# Antibody Fv design against a Methanosphaera DUF4325 domain-containing protein

Target sequence: MIIKLYDEYKSSLNSVNMARDLFKQINNSSELEVILDFENVEFITLSFTQEYMTLKHDTGKRIHEINLNEENKTMLNVIAEKYGEKI

Starting Fv: VH: EVQLVESGGGLVQPGGSLRLSCAASGFTLGVTLMHWVRQAPGKGLEWVARINTVQGTTRYADSVKGRFTISADTSKNTAYLQMNSLRAEDTAVYYCAKLDYAEAAFSLSVWGQGTLVTVSS VL: DIQMTQSPSSLSASVGDRVTITCRASQDNSFGFGLMLAWYQQKPGKAPKLLIYWANQLASGVPSRFSGSGSGTDFTLTISSLQPEDFATYYCQQQYYTIYTFGQGTKVEIK

In silico complex, binder last:
Amino acid sequence: MIIKLYDEYKSSLNSVNMARDLFKQINNSSELEVILDFENVEFITLSFTQEYMTLKHDTGKRIHEINLNEENKTMLNVIAEKYGEKI
Amino acid sequence: EVQLVESGGGLVQPGGSLRLSCAASGFTLGVTLMHWVRQAPGKGLEWVARINTVQGTTRYADSVKGRFTISADTSKNTAYLQMNSLRAEDTAVYYCAKLDYAEAAFSLSVWGQGTLVTVSS
Amino acid sequence: DIQMTQSPSSLSASVGDRVTITCRASQDNSFGFGLMLAWYQQKPGKAPKLLIYWANQLASGVPSRFSGSGSGTDFTLTISSLQPEDFATYYCQQQYYTIYTFGQGTKVEIK
């Protein structure tokens, strides 16, 4: 499945509740492969990123991030490093 | 019907080894994310280890790090806990537990019945 | 390491009582909003049962008399009207990254 994050949440991913809503959708799907498209997402916060990475590593689904800008990729990797991941 | 069944508990001498199994059934994703939690007699719950077979990661409590190894065989829908260099303080009922994504729970929503490990001389 | 301290360690109550159990984390790992706290019920000889996740979300099939609240370091489980089947031990649990830490438990006994 493909989720365009701008269509769902617009340009700023800035809350724990956004991360929770996103993973409710992901975990309720029957698909095992999930593409998260960050096109036009300008900013992600530490609170979103922390919750996002916790939920990503608690899902049984394979998650692929695409179209990250450099700032957002850096933010994700600050937290991803604690899980032994590089995005 | 989702189910976890632990096996392999028993009596073992200090310094010995034991392997626990956790057979999973009724799960859409099988043993992709599995935990072990233990409870010493008359005591509280203590988290022991987790495995995520999708992410390829394992984590351990400091109390067991270097002595215990969590693993999974996804083709058999089974997780394992290899326990080496066992100590008296490892005496506990060992539970396997996981999230059930069909129930939308984001904490340990499914638990096995437990298997008793007794470490004594 | 995060320590979770429950209060009280035990309590006695009657059917119909309002029961409140607290759980305190030794440090705030939520970055202000990330509440990875759960509550479990355990009866003698049985596995734990999930009651509450994300601090305040009721798990599937759990009666509405159970509720959770709190943030940061201080969390509360409330049973609004205690029933005979609610006499059990209750545990809080926090998740920080991939590490799960349980409280020491609170035993709820019949008065």

Binder residues are marked HC (heavy chain) or LC (light chain), and unmarked residues belong to the target. Numbering is sequential along each chain rather than following an antibody scheme.

The site centred on the helix spanning Q50 to D58, the T59–K61 loop and strand residue R62. It was flanked by helical R20, K24 and N27 and by helical K82 and Y83. All structures and mutation effects were computationally predicted, not measured. Each variant was built on and compared with the best design so far, called the working design.

## The central helix and adjoining loop

LC M36D with LC W54Q was predicted to weaken binding sharply. The methionine had packed against E51 and T54, and the tryptophan against R20 and K24. The variant could not be placed reliably, but an aspartate near E51 may have been repelled, and glutamine offered less packing surface than tryptophan.

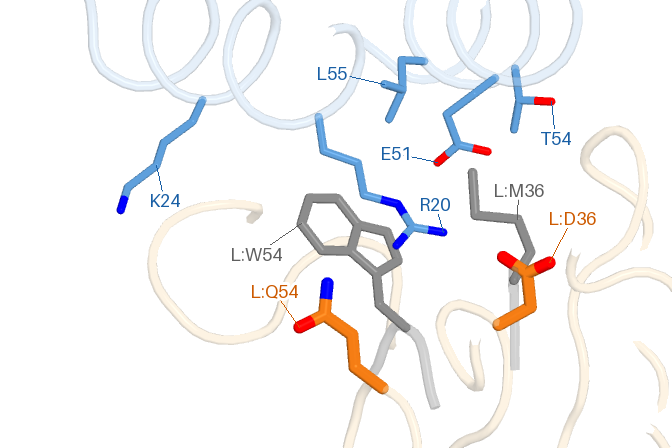
LC W54Q and LC M36D near R20, K24, E51, T54 and L55, with old side chains gray, new ones orange and target residues blue. Throughout, dashed lines are the polar contacts of just the one model drawn; only those that persist from model to model count as bonds in the text.

HC Q55N, HC Y101K and LC F31E together underperformed badly in silico. HC Q55 had rested on H57, LC F31 on L46 and Q50, and HC Y101 on T59 and G60, with a hydrogen bond to the G60 backbone. No dependable pose emerged; trading two aromatic rings for charges plausibly cost packing.

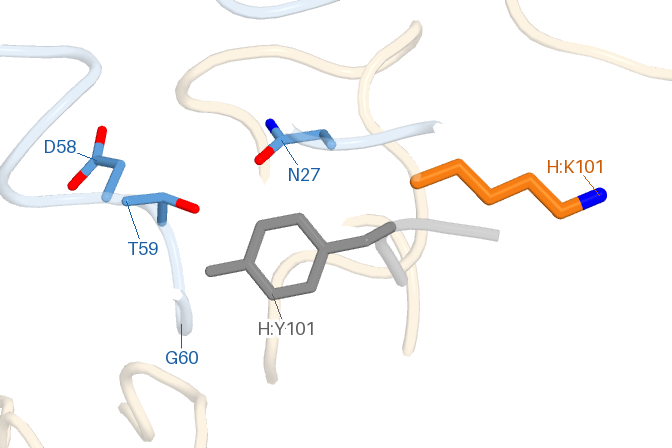
HC Y101K laid onto the earlier pose, with N27, D58, T59 and G60.

Pairing HC Y101K with LC Y100F also weakened predicted binding greatly. LC Y100 had only grazed D58, and the new arrangement was unresolved. The recurring lysine, a poor substitute for a ring lying against the loop, was the likelier cause, though it was never tested alone.

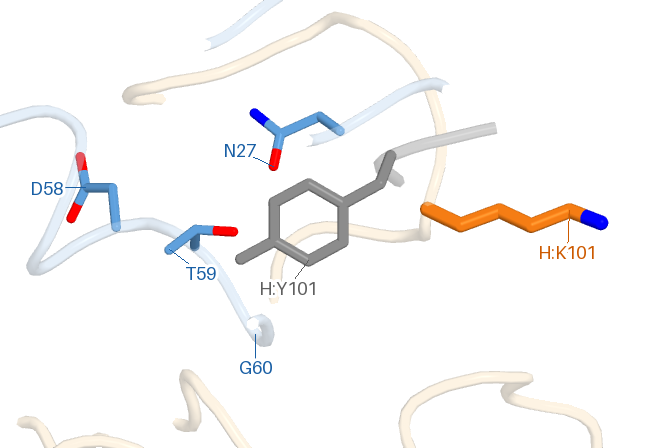
HC Y101K with N27, D58, T59 and G60.

A large computed loss followed HC L33K with LC W54D. The leucine had packed on D58 and the tryptophan on R20 and K24. Both replacements complemented nearby charges, yet no credible complex formed, suggesting that charge could not replace packing here.

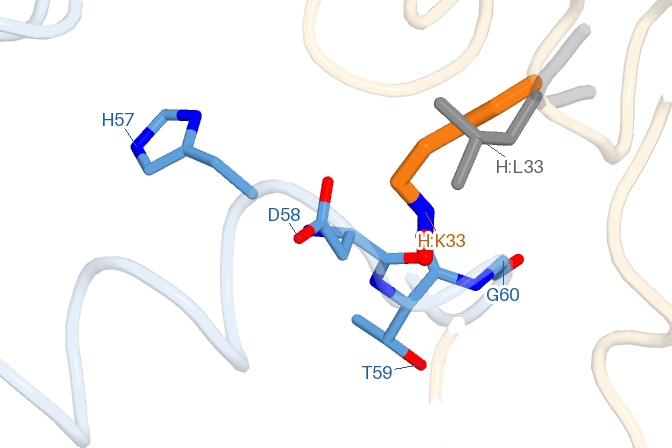
HC L33K beside H57, D58, T59 and G60.

HC R59E with LC Q95H left predicted binding essentially unchanged. The histidine kept the glutamine's hydrogen bond to D58 and added packing there, while the glutamate lost the arginine's marginal contact with K82, Y83 and G84. HC F106 also reached N27. The changes may have been minor or offsetting, and neither was kept.

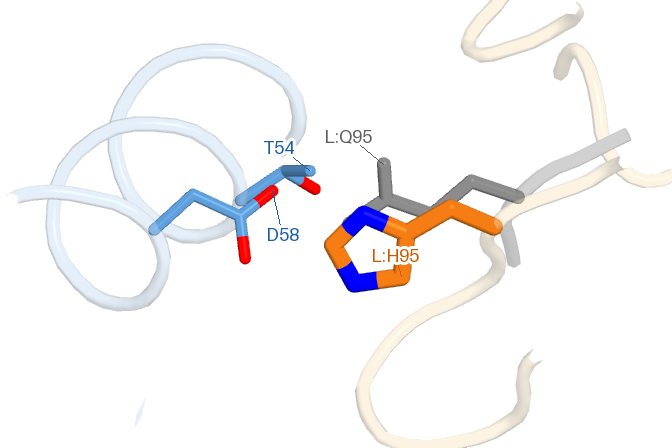
LC Q95H with T54 and D58.

## The flanking surfaces and the rim of D58

The LC M36D, LC T98D variant fell far below the working design in silico. It replaced side chains that had packed on E51 and T54 and on Y83, respectively, and yielded no reliable pose. Both positions may have been poor places to bury a carboxylate.

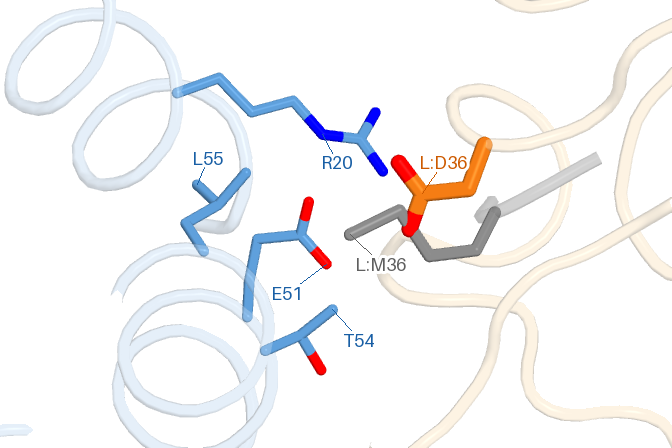
LC M36D near R20, E51, T54 and L55.

Combining HC L29Y, LC W54D and LC Y97M was predicted to weaken binding severely. HC L29 had touched L32 and G60, and LC Y97 had lain against K82 and Y83. The model settled on no pose, although the repeated removal of LC W54 made its packing on R20 and K24 a suspect.

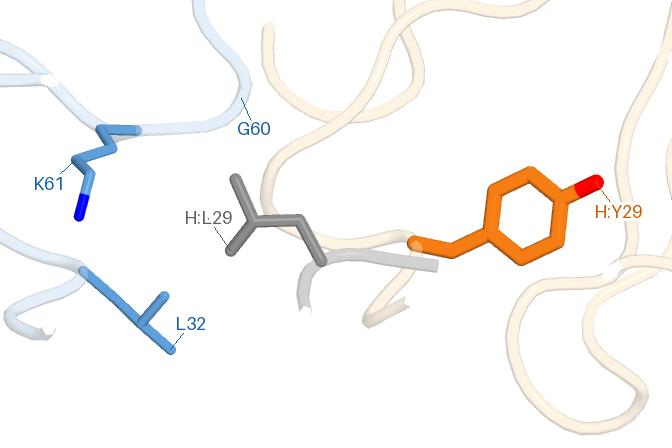
HC L29Y laid onto the earlier pose, with L32, G60 and K61.

HC L33Y, HC R59V and LC F33I underperformed by a wide margin in silico. The original residues had packed on D58, brushed K82–G84 and contacted V16, respectively. With the complex unresolved, crowding of D58 by the larger tyrosine was only one possible explanation.

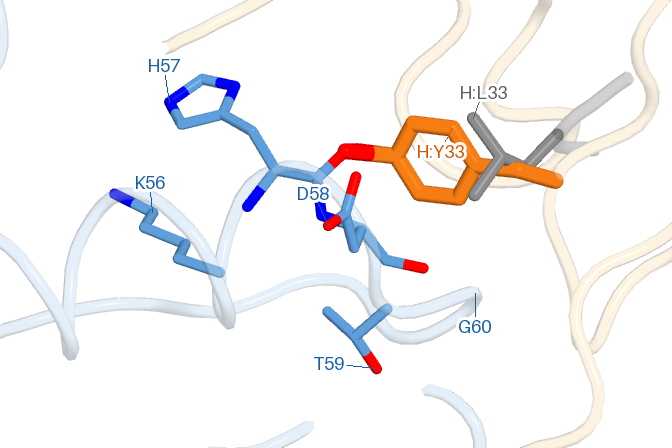
HC L33Y with K56, H57, D58, T59 and G60.

Predicted binding dropped steeply with HC L99G and LC F33L. HC L99 had made slight contact with D58, and LC F33 had packed on V16. These modest contacts did not explain the loss of a reliable pose; glycine might have loosened CDR-H3.

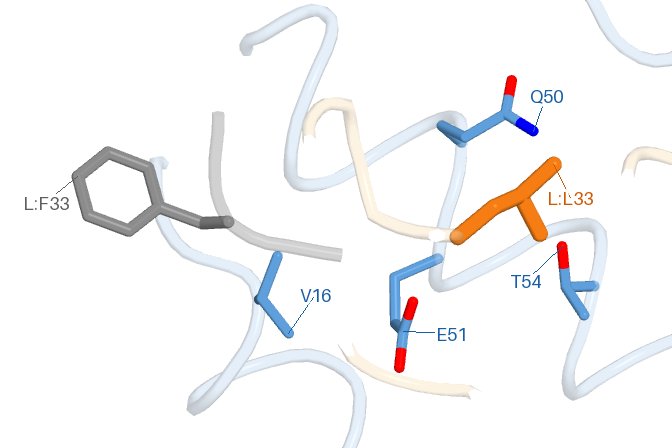
LC F33L laid onto the earlier pose, with V16, Q50, E51 and T54.

HC L33F with HC N52R was likewise far weaker in the model, which could not position it. The leucine had packed on D58, and the asparagine had hydrogen-bonded to the H57 backbone. Two larger side chains probably overfilled the space at the helix end.

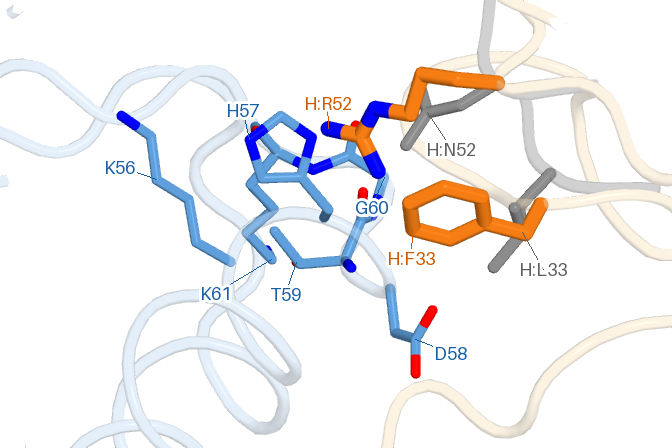
HC N52R and HC L33F laid onto the earlier pose, with the target's K56–K61 segment.

## CDR-H3, CDR-L3 and the R62 edge

HC A104G, HC F106Y and LC T98L together outperformed the starting design in silico and became the working design. HC F106 had packed on K24 and L55; the tyrosine instead packed on E51 and T54 and hydrogen-bonded to E51. LC L98 kept the Y83 contact and added H57, while HC position 104 made no stable contact before or after. HC Q55 gained a bond to the K61 backbone, and some packing on L32 and G60 disappeared. The added hydroxyl and longer aliphatic side chain may both have helped.

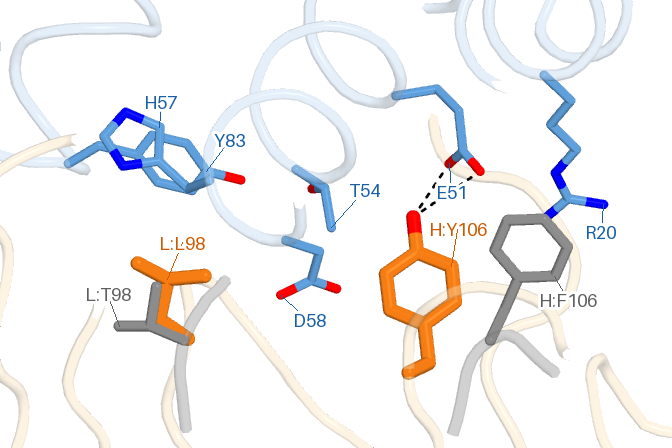
HC F106Y and LC T98L, with the old binder laid onto the new pose, near R20, E51, T54, H57, D58 and Y83.

HC V54K with LC L98I was predicted to weaken binding considerably. The lysine kept the valine's G60 contact but exchanged packing on R62 for a backbone hydrogen bond, and the isoleucine held Y83 but lost H57. Despite some new contacts nearby, HC Y101 and HC R59 lost their bonds to the G60 and K82 backbones. A long cation beside K61 and R62 may have shifted the fit.

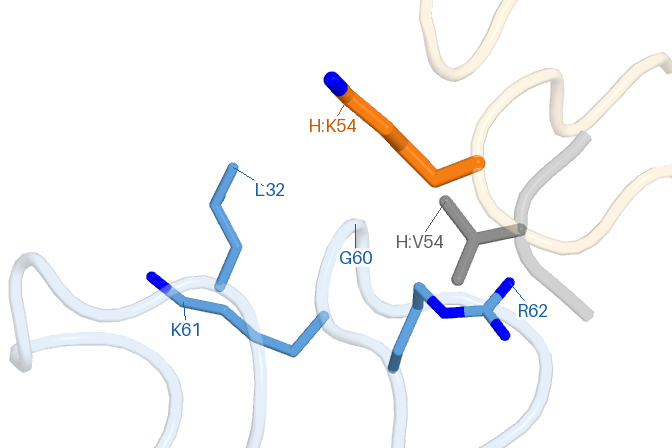
HC V54K with L32, G60, K61 and R62.

HC R59W plus LC W54Q underperformed heavily in silico, with no trustworthy pose. HC R59 had bonded to the K82 backbone, and LC W54 had packed on R20. Every variant lacking this tryptophan fared poorly, suggesting that its broad face mattered, though other mutations always accompanied its removal.

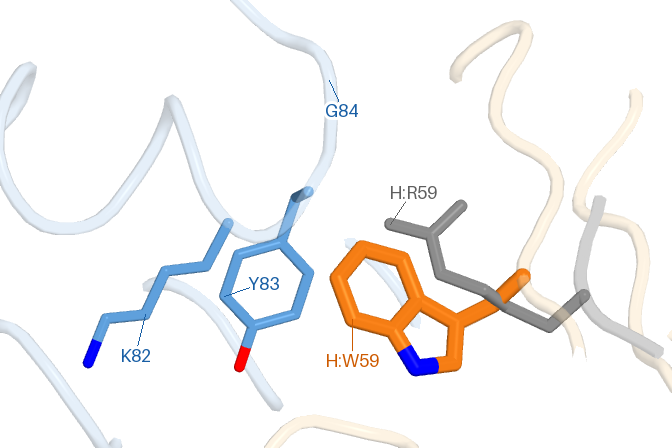
HC R59W near K82, Y83 and G84.

Another large predicted loss came from HC L29I, HC Q55T and HC R59L. HC L29 had touched G60, HC R59 had bonded to the K82 backbone, and HC Q55 had packed on K56 and H57 while bonding to the K61 backbone. The new contacts could not be determined, but threonine may have been too short to reach that far.

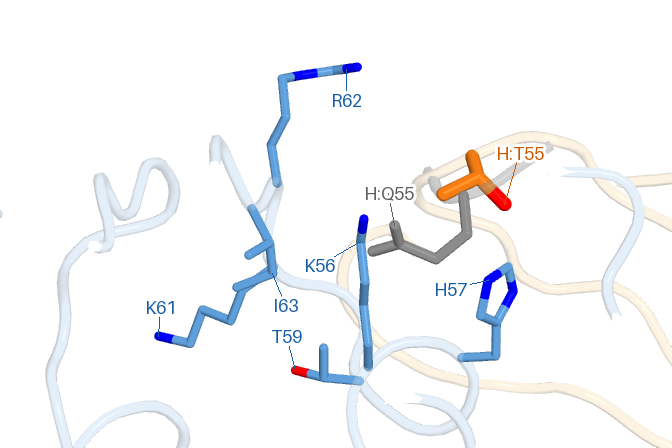
HC Q55T laid onto the earlier pose, with K56, H57, T59, K61, R62 and I63.

## CDR-L1 and the interface edges

LC F33R with LC Y97R was predicted to bind much more weakly. The phenylalanine had packed on Q50; the tyrosine had hydrogen-bonded to Q50 and packed on K82 and Y83. No convincing pose remained, perhaps because two bulky cations were unwelcome near K82.

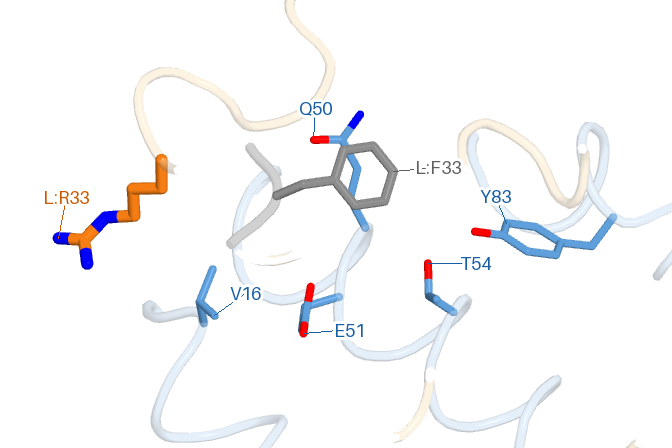
LC F33R laid onto the earlier pose, with V16, Q50, E51, T54 and Y83.

HC V31S with LC M36L was predicted to strengthen binding, and both were carried forward. Neither old residue had a stable contact in the working design. The serine now brushed G60 and the leucine packed on T54, which may have suited a compact nonpolar group better than flexible methionine or charged aspartate. HC Y106 and HC Q55 gained bonds to the L55 and K56 backbones, while HC R59 lost its bond to K82.

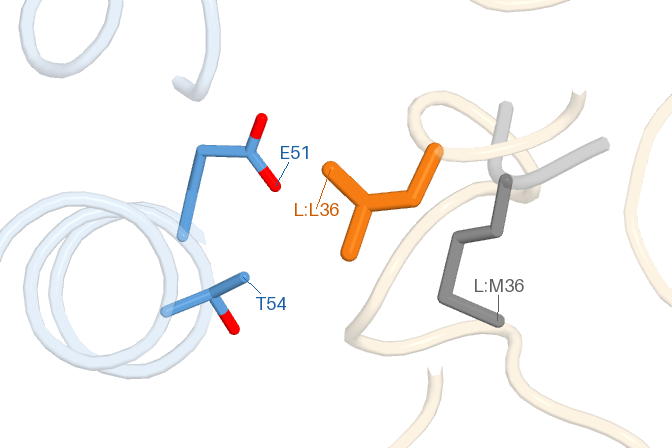
LC M36L with E51 and T54.

HC V54A with LC Y97G outperformed the working design in silico and replaced it. The alanine gave up the valine's packing on L32 and G60–R62 for a backbone hydrogen bond to R62. The glycine only skimmed T54 and Y83, where the tyrosine had packed on K82 and Y83. LC F33 now reached Y83 and the LC G34 backbone bonded to T54, although LC F31 lost Q50 and LC L98 lost H57. Smaller side chains may have let the loops settle closer. The R62 bond alone seemed insufficient, since the HC V54K variant also had it.

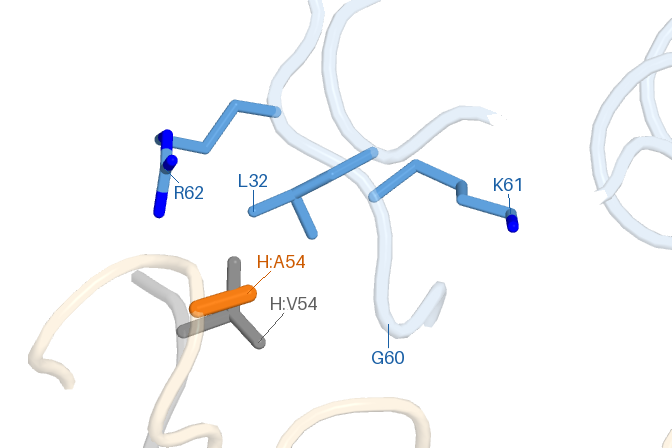
HC V54A with L32, G60, K61 and R62.

## What the predictions favored

That last variant was the best overall, far outperforming the start in silico with a confidently modelled interface. It carried HC V31S, HC V54A, HC A104G, HC F106Y, LC M36L, LC Y97G and LC T98L.

Final Fv: VH: EVQLVESGGGLVQPGGSLRLSCAASGFTLGSTLMHWVRQAPGKGLEWVARINTAQGTTRYADSVKGRFTISADTSKNTAYLQMNSLRAEDTAVYYCAKLDYAEGAYSLSVWGQGTLVTVSS VL: DIQMTQSPSSLSASVGDRVTITCRASQDNSFGFGLLLAWYQQKPGKAPKLLIYWANQLASGVPSRFSGSGSGTDFTLTISSLQPEDFATYYCQQQYGLIYTFGQGTKVEIK

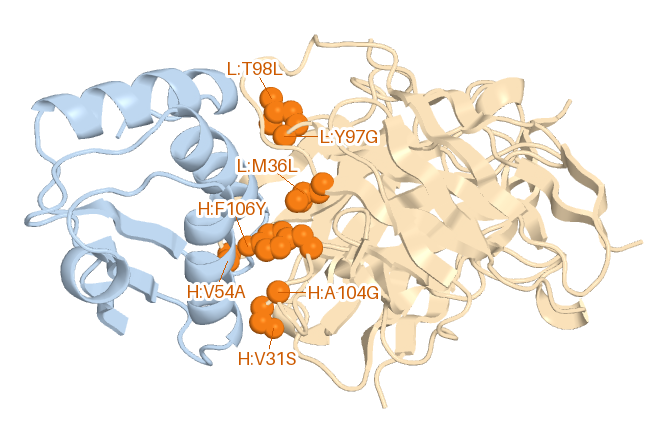
The final complex, with the target pale blue, the binder pale orange and side chains that differ from the start as orange spheres.

The predictions favored surrounding D58 with salt bridges from HC R50 and HC R59, hydrogen bonds from LC Q95 and LC Y100, and leucine packing from HC L33 and HC L99. The backbone from L55 to R62 took hydrogen bonds from polar residues, notably HC N52, HC Q55, HC Y101 and HC Y106. The flanks favored rings, with LC W54 on R20 and LC F33 on K82 and Y83, and leucines, with LC L36 on T54 and LC L98 on Y83. Small residues appeared to suit HC position 54 and LC position 97.

Because mutations always came in groups, individual preferences remained inferences. The patterns to avoid were charges at packing positions, extra bulk at HC positions 33 and 52, and replacement of LC W54 or HC Y101.